Scientist: The target is the anti-anti-sigma factor from Saccharopolyspora, possibly just one domain of it: MVSNADSPGPVPPQRGGSRRAPGPAPGALRVRVFQPGEGVVVVQVEGELDLAARNLLTGPLNEQLEAAVTVLVLDLSHVTFINSEGAAALVEARRLAEGRRTELVLVSSRAVDRLLRLLELTGRFNYAAREESSAR

The starting antibody Fv, numbered sequentially along each chain, is: VH: QVQLVESGGGVVQPGRSLRLSCAASGFTLSDYFSHWVRQTTGKGLEWVAIILRSVDLQYYADSVKGRLTISRDNSKNTLYLQMNSLRVEDTALYYCAREIEGYITGNEPPMIWGQGTMVTVSS VL: DIQMTQSPSTLSASVGDRVTITCRASQSVGDDLAWYQQKPGKAPNLLIYKASSLTSGVPSRFSGSGSGTEFTLTISSLQPDDFATYYCQQEKARYTFGQGTRVEIK

Computed backbone of the complex, before any changes:
Amino acid sequence: MVSNADSPGPVPPQRGGSRRAPGPAPGALRVRVFQPGEGVVVVQVEGELDLAARNLLTGPLNEQLEAAVTVLVLDLSHVTFINSEGAAALVEARRLAEGRRTELVLVSSRAVDRLLRLLELTGRFNYAAREESSAR
Amino acid sequence: QVQLVESGGGVVQPGRSLRLSCAASGFTLSDYFSHWVRQTTGKGLEWVAIILRSVDLQYYADSVKGRLTISRDNSKNTLYLQMNSLRVEDTALYYCAREIEGYITGNEPPMIWGQGTMVTVSS
Amino acid sequence: DIQMTQSPSTLSASVGDRVTITCRASQSVGDDLAWYQQKPGKAPNLLIYKASSLTSGVPSRFSGSGSGTEFTLTISSLQPDDFATYYCQQEKARYTFGQGTRVEIK
């Protein structure tokens, strides 16, 4: 009796030491763009938003803001660090969205909230409503 | 151990309502995008709805808009699908799924699925 | 509304064969394409994401290629465990799936 269903998958679980491509460097900015609904684009941003990472964000943001979208949701909820260069990228995104009549909506994070408050920019953006009972 | 377990399926008549639940364990549901996806033998896999991480923003397939509602109760770490005005065409195996931010990084499986719960709409 | 069309709908092959399944999008999805394997009675299992990135734990005989509107899943040497239905999914807009390709062992 031989059953493939009784075996673990063809590849055993990873042990220490990686055999596959290493993950991105710690803190590296990662950007994903998707459209979950008509006229709505989500730009998902993860990692650290600083000068080096700003250029990686600027291209995707400009591309989406040149398209005919009604709402751009900038999801910064997993941004762990942001500095003044990162904030400048957000201000530029707001400026471009205003010129295109696109609503820019931020989903912020603790790091983003803190920096925007420090720079007195909090009131410059629209924010998605947080869920109640979302701890953190 | 990360797990998603759907429940609440059953047989109902057209026009009735049903609420599906998806209990998450081993992770905090609101930290991830969450989906409902359904499957029939005739049409295969069909995406139904998404709720975004951390915020109360939801989007739907056109076939279910206005009738099905995705929601999340973070105190119970549970995802819901409220199904109203059910039609025979809604008959399917319903999966919940967690989308992992790793789609950007490539380090982890970007989608974790539950086992599914069956909904049959017939008279 | 991005339609995903898989070809073929059903494929019969022998162990050891090279198997190729194609997926065409009605408009460009860049590299936002995933491939799933589904065995009877099981949930779909992600094989490939971002068109060509292999999910951890998936055998190296699986590979994905393509971008824009044309994508290919290749199994370099079909194994008995590969008898399943395969789906492509675009994740750029509205998360649509292809209709599936059932791979049967001859």

Colleague: Every structure and outcome here is a computer prediction of the interface, with no laboratory measurement behind it.

Scientist: The first step is heavy D56→N, in CDR-H2. The aspartate makes a backbone hydrogen bond with target A129 and lies near target E131. What happens?

Colleague: Predicted binding is stronger, and this becomes the working design. The antibody repositions, and the asparagine only grazes those residues. Removing a negative charge beside E131 probably outweighs losing the hydrogen bond.

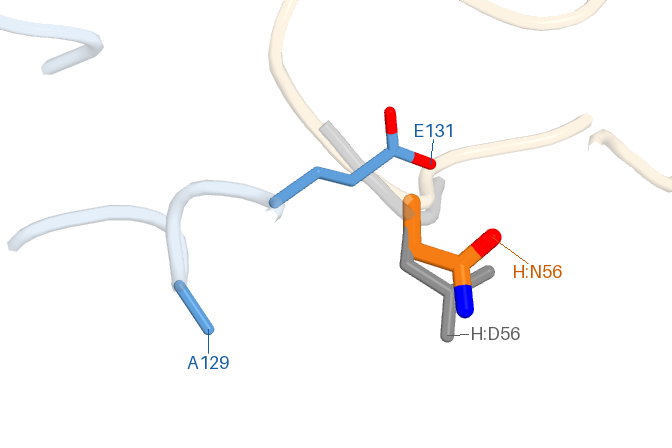
Heavy D56→N beside target A129 and E131, with the old side chain gray, the new one orange and the target's residues blue. Throughout, dashed lines are the polar contacts of just the one model drawn; the discussion ignores those that don't recur across predictions.

Scientist: What about heavy G106→P, at a CDR-H3 glycine with no lasting hold on the target?

Colleague: Predicted affinity falls, so glycine stays. Proline makes no contact either, but the antibody moves, and light E91 loses its salt bridge to target R32. A stiffer loop may be responsible.

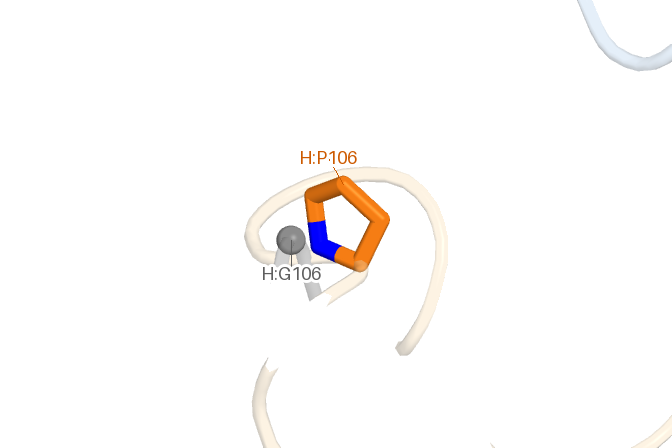
Heavy G106→P, with no target residue close enough to show.

Scientist: Next is light S56→L + Y95→R. The serine is off the interface, while the CDR-L3 tyrosine brushes target R32 and F34.

Colleague: The pair is predicted to weaken binding sharply and is discarded. The leucine contacts nothing, the new arginine sits near target R32, and heavy R53 loses its salt bridge to target E46. Repulsion between the neighboring arginines is plausible, though neither mutation is tested alone.

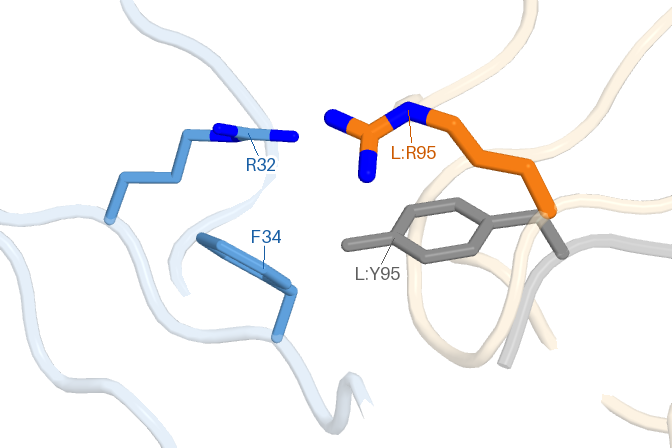
Light Y95→R with target R32 and F34.

Scientist: And heavy S54→N? That CDR-H2 serine lightly touches target S77, V107, R130 and E131.

Colleague: Predicted binding is weaker, and we keep serine. Asparagine forms a backbone hydrogen bond with E131, but the complex rearranges and heavy R53 loses its salt bridge to target E46, perhaps a poor trade.

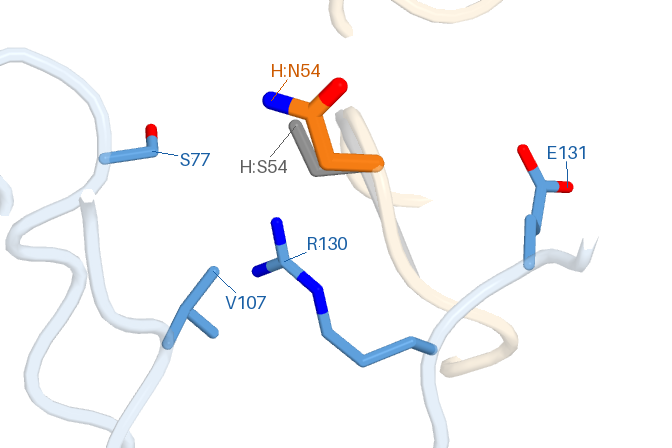
Heavy S54→N with target S77, V107, R130 and E131.

Scientist: Heavy I104→V shortens a CDR-H3 side chain resting against target R30. Does that matter?

Colleague: Predicted affinity holds about level, so the working design stands. Valine only skims target G23, while heavy E101 settles against target Q44. The R30 contact seems dispensable here.

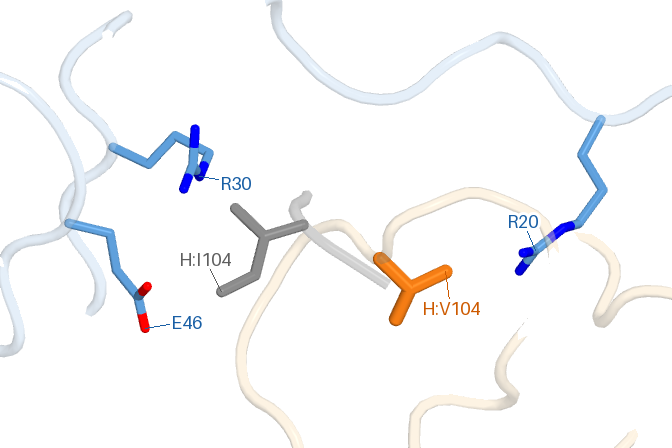
Heavy I104→V with target R20, R30 and E46.

Scientist: Now heavy S30→I + G102→I. The CDR-H1 serine just reaches target E131, and the CDR-H3 glycine has no regular partner.

Colleague: Together they are predicted to strengthen binding, and both enter the working design. Heavy I30 lies along target E131, E132 and S133, while heavy I102 has no persistent contact. Heavy S54 also gains a hydrogen bond to target S77. Covering more of the target's tail may help, but the credit belongs to the pair.

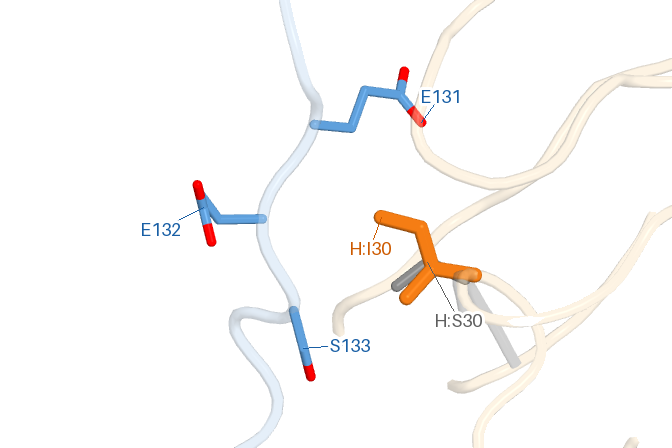
Heavy S30→I with target E131, E132 and S133.

Scientist: How does heavy Y103→K + light A93→S do? The tyrosine leans on target R30, and the alanine grazes target Q35.

Colleague: Predicted binding is essentially unchanged, and neither is kept. Lysine scarcely reaches R30, and serine meets Q35 as faintly as alanine does. Neither position appears to contribute much.

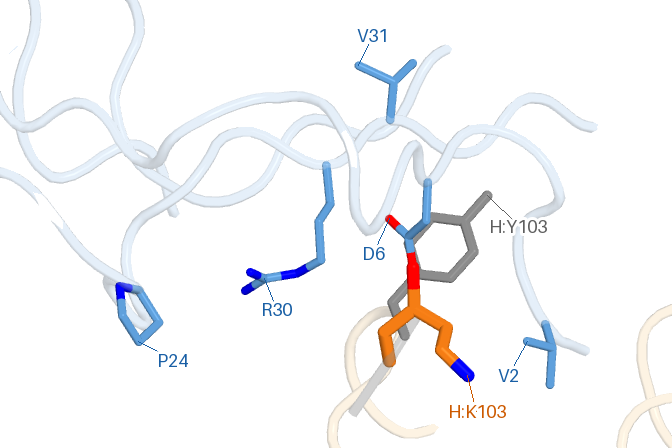
Heavy Y103→K with target V2, D6, P24, R30 and V31.

Scientist: Take heavy G106→P + light R94→Q. The glycine still has no partner, and the arginine shares a backbone hydrogen bond with target Q35.

Colleague: Predicted affinity stays about the same, so we leave both out. Glutamine preserves that bond, which needs no particular side chain, and also touches target P36 and hydrogen-bonds to its backbone. Those additions might offset a cost from proline, or this working design may simply tolerate proline better.

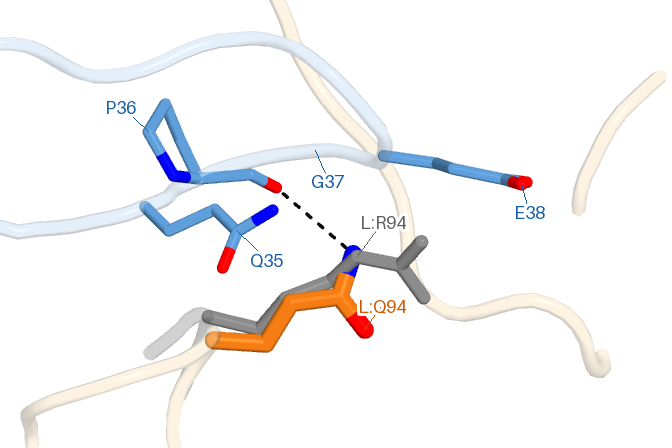
Light R94→Q with target Q35, P36, G37 and E38.

Scientist: Then heavy S54→G + T105→G? The serine hydrogen-bonds to target S77 and, backbone to backbone, to target E131. The threonine skims target A21 and G23.

Colleague: Predicted affinity drops, and the pair is set aside. Heavy G54 keeps the backbone bond but loses the one to S77, and heavy G105 loses touch with the target. The missing hydroxyl or more flexible loops could explain it.

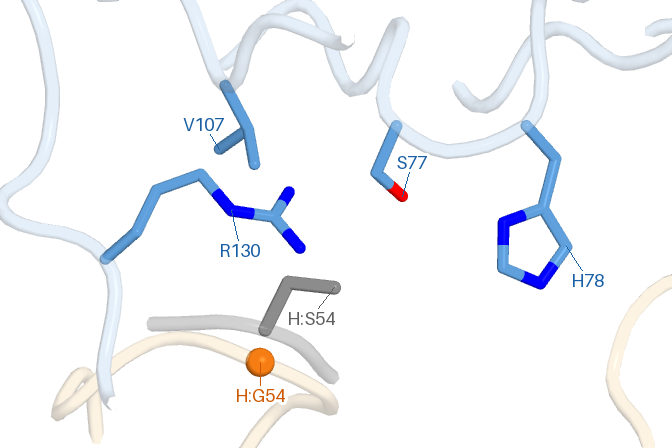
Heavy S54→G with target S77, H78, V107 and R130.

Scientist: What about heavy S54→N on this working design, where serine has those same bonds to target S77 and E131?

Colleague: It is predicted to weaken binding again, so serine remains. Asparagine retains both bonds, but heavy I30 slips off target E132 and heavy R53 fits less snugly against target D75. The larger side chain may disturb its neighbors in this setting.

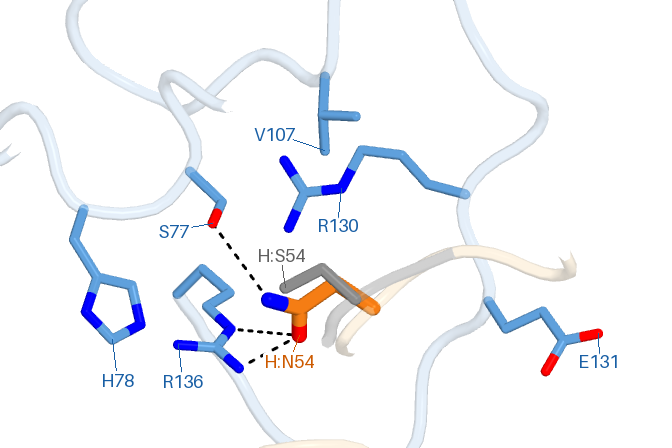
Heavy S54→N with target S77, H78, V107, R130, E131 and R136.

Scientist: Consider heavy T28→G + S54→Q. The CDR-H1 threonine faintly contacts target S133, and the serine still holds target S77 and E131.

Colleague: There is little change in predicted binding, and neither carries forward. Glycine makes no contact. Glutamine rests against S77, keeps the E131 backbone bond and hydrogen-bonds to target R130. That new bond may compensate for the one lost to S77, so size alone seems not to govern heavy position 54.

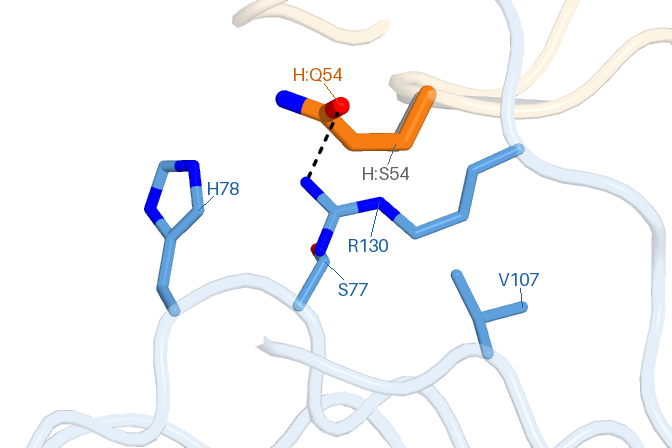
Heavy S54→Q with target S77, H78, V107 and R130.

Scientist: Next comes heavy E101→I + light R94→P. The glutamate presses against target E46, a like charge, and the arginine has its backbone bond to target Q35.

Colleague: Predicted binding is much weaker, and both are dropped. Isoleucine contacts target R32, F34 and Q44, and proline lies against target Q35, P36 and G37. However, the Q35 hydrogen bond disappears, as does the one from heavy S54 to target S77. Proline lacks a backbone NH to donate, which makes it a suspect, but the two effects aren't separated.

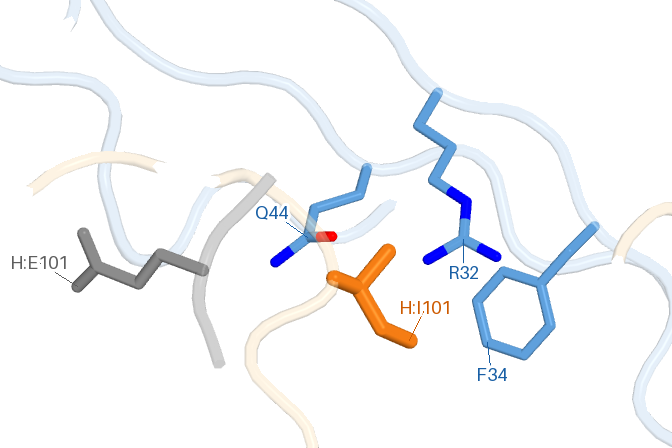
Heavy E101→I with target R32, F34 and Q44, the old binder overlaid on the new pose.

Scientist: And heavy F33→N + S54→N? The CDR-H1 phenylalanine sits against target F34 and Q44, and the serine bonds to target S77 and E131.

Colleague: Predicted affinity rises, and both join the working design. The antibody reseats, with heavy N33 hydrogen-bonding to Q44 and heavy N54 to target H78 and the E131 backbone. Heavy L52 now meets F34, and heavy R53 bonds to the backbone of target V45, giving up its hydrogen bonds to S77 and H78.

Scientist: Yet heavy S54→N alone lowers predicted affinity.

Colleague: Yes, so the gain seems to need heavy F33→N, either in its own right or because removing the ring lets CDR-H2 settle differently. It is never tested alone.

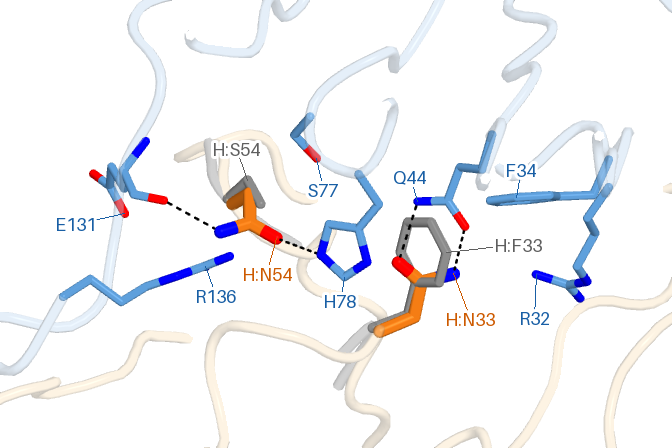
Heavy F33→N + S54→N with target R32, F34, Q44, S77, H78, E131 and R136.

Scientist: What does heavy N33→I do, replacing the asparagine bonded to target Q44?

Colleague: It is predicted to weaken binding, so asparagine stays. Isoleucine touches target F34 but cannot make that side-chain bond. Heavy L52 also leaves target V42, and heavy R53 loses its bond to target V45. A small polar residue apparently suits this arrangement better than a hydrophobic one.

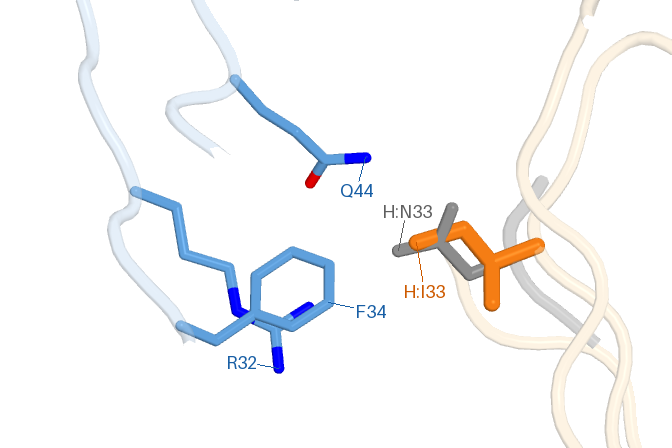
Heavy N33→I with target R32, F34 and Q44.

Scientist: Now heavy R53→P + light S56→N. The arginine forms salt bridges with target E46 and D75, bonds to the V45 backbone and contacts Q44 and H78. The serine is off the interface.

Colleague: Predicted affinity falls steeply, and the working design stands. Proline only grazes Q44 and D75, and light N56 contacts nothing. Losing the positive charge between those acidic residues is the likeliest cause, although the mutations come together and proline may also distort CDR-H2.

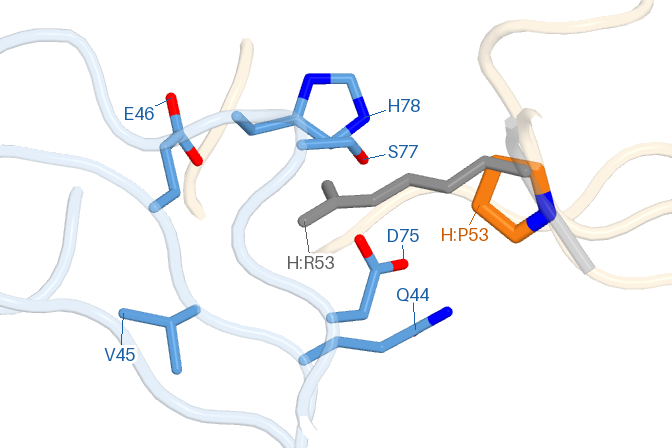
Heavy R53→P with target Q44, V45, E46, D75, S77 and H78.

Scientist: How about heavy N54→Y? The asparagine touches target S77 and hydrogen-bonds to target H78 and the E131 backbone.

Colleague: Predicted binding is weaker, so we retain asparagine. Tyrosine spreads over target S77, H78 and R130 but gives up the extra bond to the E131 backbone. Heavy I30, L52 and R53 also lose contacts as the antibody moves, suggesting that the ring unsettles its neighbors.

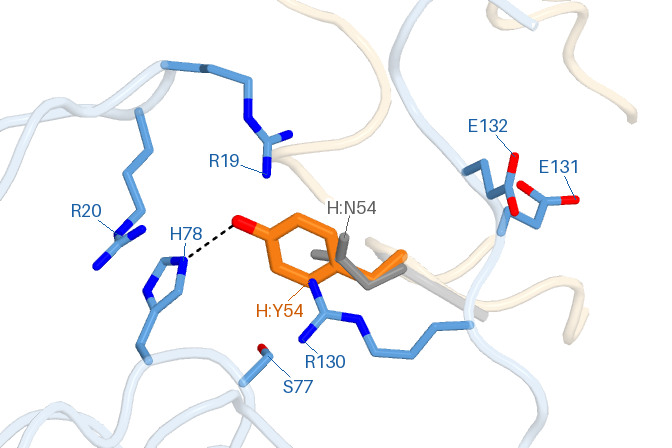
Heavy N54→Y with target R19, R20, S77, H78, R130, E131 and E132.

Scientist: And heavy Y103→L, where the tyrosine now only brushes target P24 and R30?

Colleague: Predicted affinity hardly moves, and tyrosine stays. Leucine nestles against target R30 and E46 without evident benefit, which fits a tolerant position.

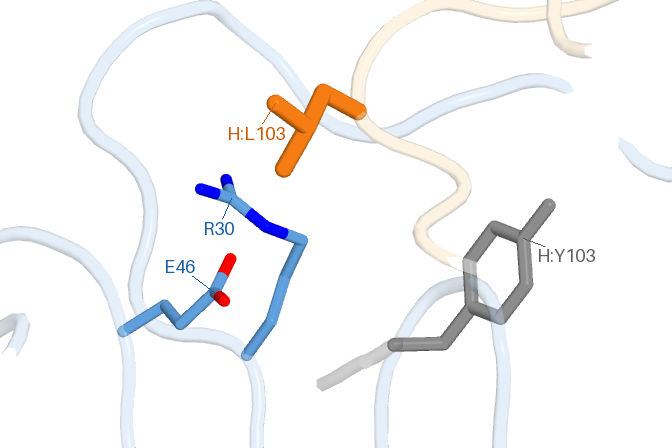
Heavy Y103→L with target R30 and E46, the old binder overlaid on the new pose.

Scientist: Which design is best overall?

Colleague: The one carrying heavy S30→I + F33→N + S54→N + D56→N + G102→I, with the light chain unchanged. Its interface is modelled with confidence, and its predicted binding is far stronger than the starting antibody's. Its sequence is: VH: QVQLVESGGGVVQPGRSLRLSCAASGFTLIDYNSHWVRQTTGKGLEWVAIILRNVNLQYYADSVKGRLTISRDNSKNTLYLQMNSLRVEDTALYYCAREIEIYITGNEPPMIWGQGTMVTVSS VL: DIQMTQSPSTLSASVGDRVTITCRASQSVGDDLAWYQQKPGKAPNLLIYKASSLTSGVPSRFSGSGSGTEFTLTISSLQPDDFATYYCQQEKARYTFGQGTRVEIK

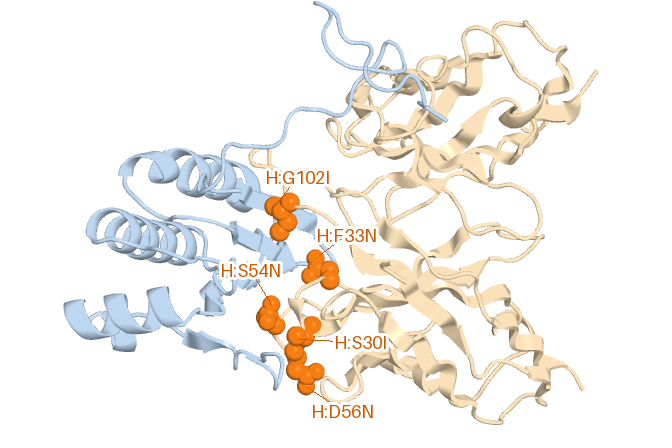
The whole final complex, with the target pale blue, the binder pale orange and the side chains that differ from the start as orange spheres.

Scientist: So what does this target want from a binder?

Colleague: The predictions favor an arginine at heavy 53, bridging target E46 and D75, with asparagines at heavy 33 and 54 bonding to target Q44, H78 and E131. Near E131, they prefer a neutral residue at heavy 56, while heavy R72 supplies a salt bridge.

Hydrophobic and aromatic side chains cover the rest. Heavy L52, V55, L57 and Y59 meet target F34, V42, V107, V73, P36 and V40. Heavy I30 lies along the tail, and heavy I102 now reaches target R30, V31, R32 and E46. Heavy E99 pairs with target R32, and the backbones of light K92 and R94 hold target Q35. Heavy 103 and 104 look forgiving.

The predictions disfavor isoleucine at heavy 33, tyrosine at heavy 54, and asparagine there while heavy F33 remains. On the evidence of paired mutations, they also argue against proline at heavy 53 or light 94, and against a positive charge at light 95, next to target R32.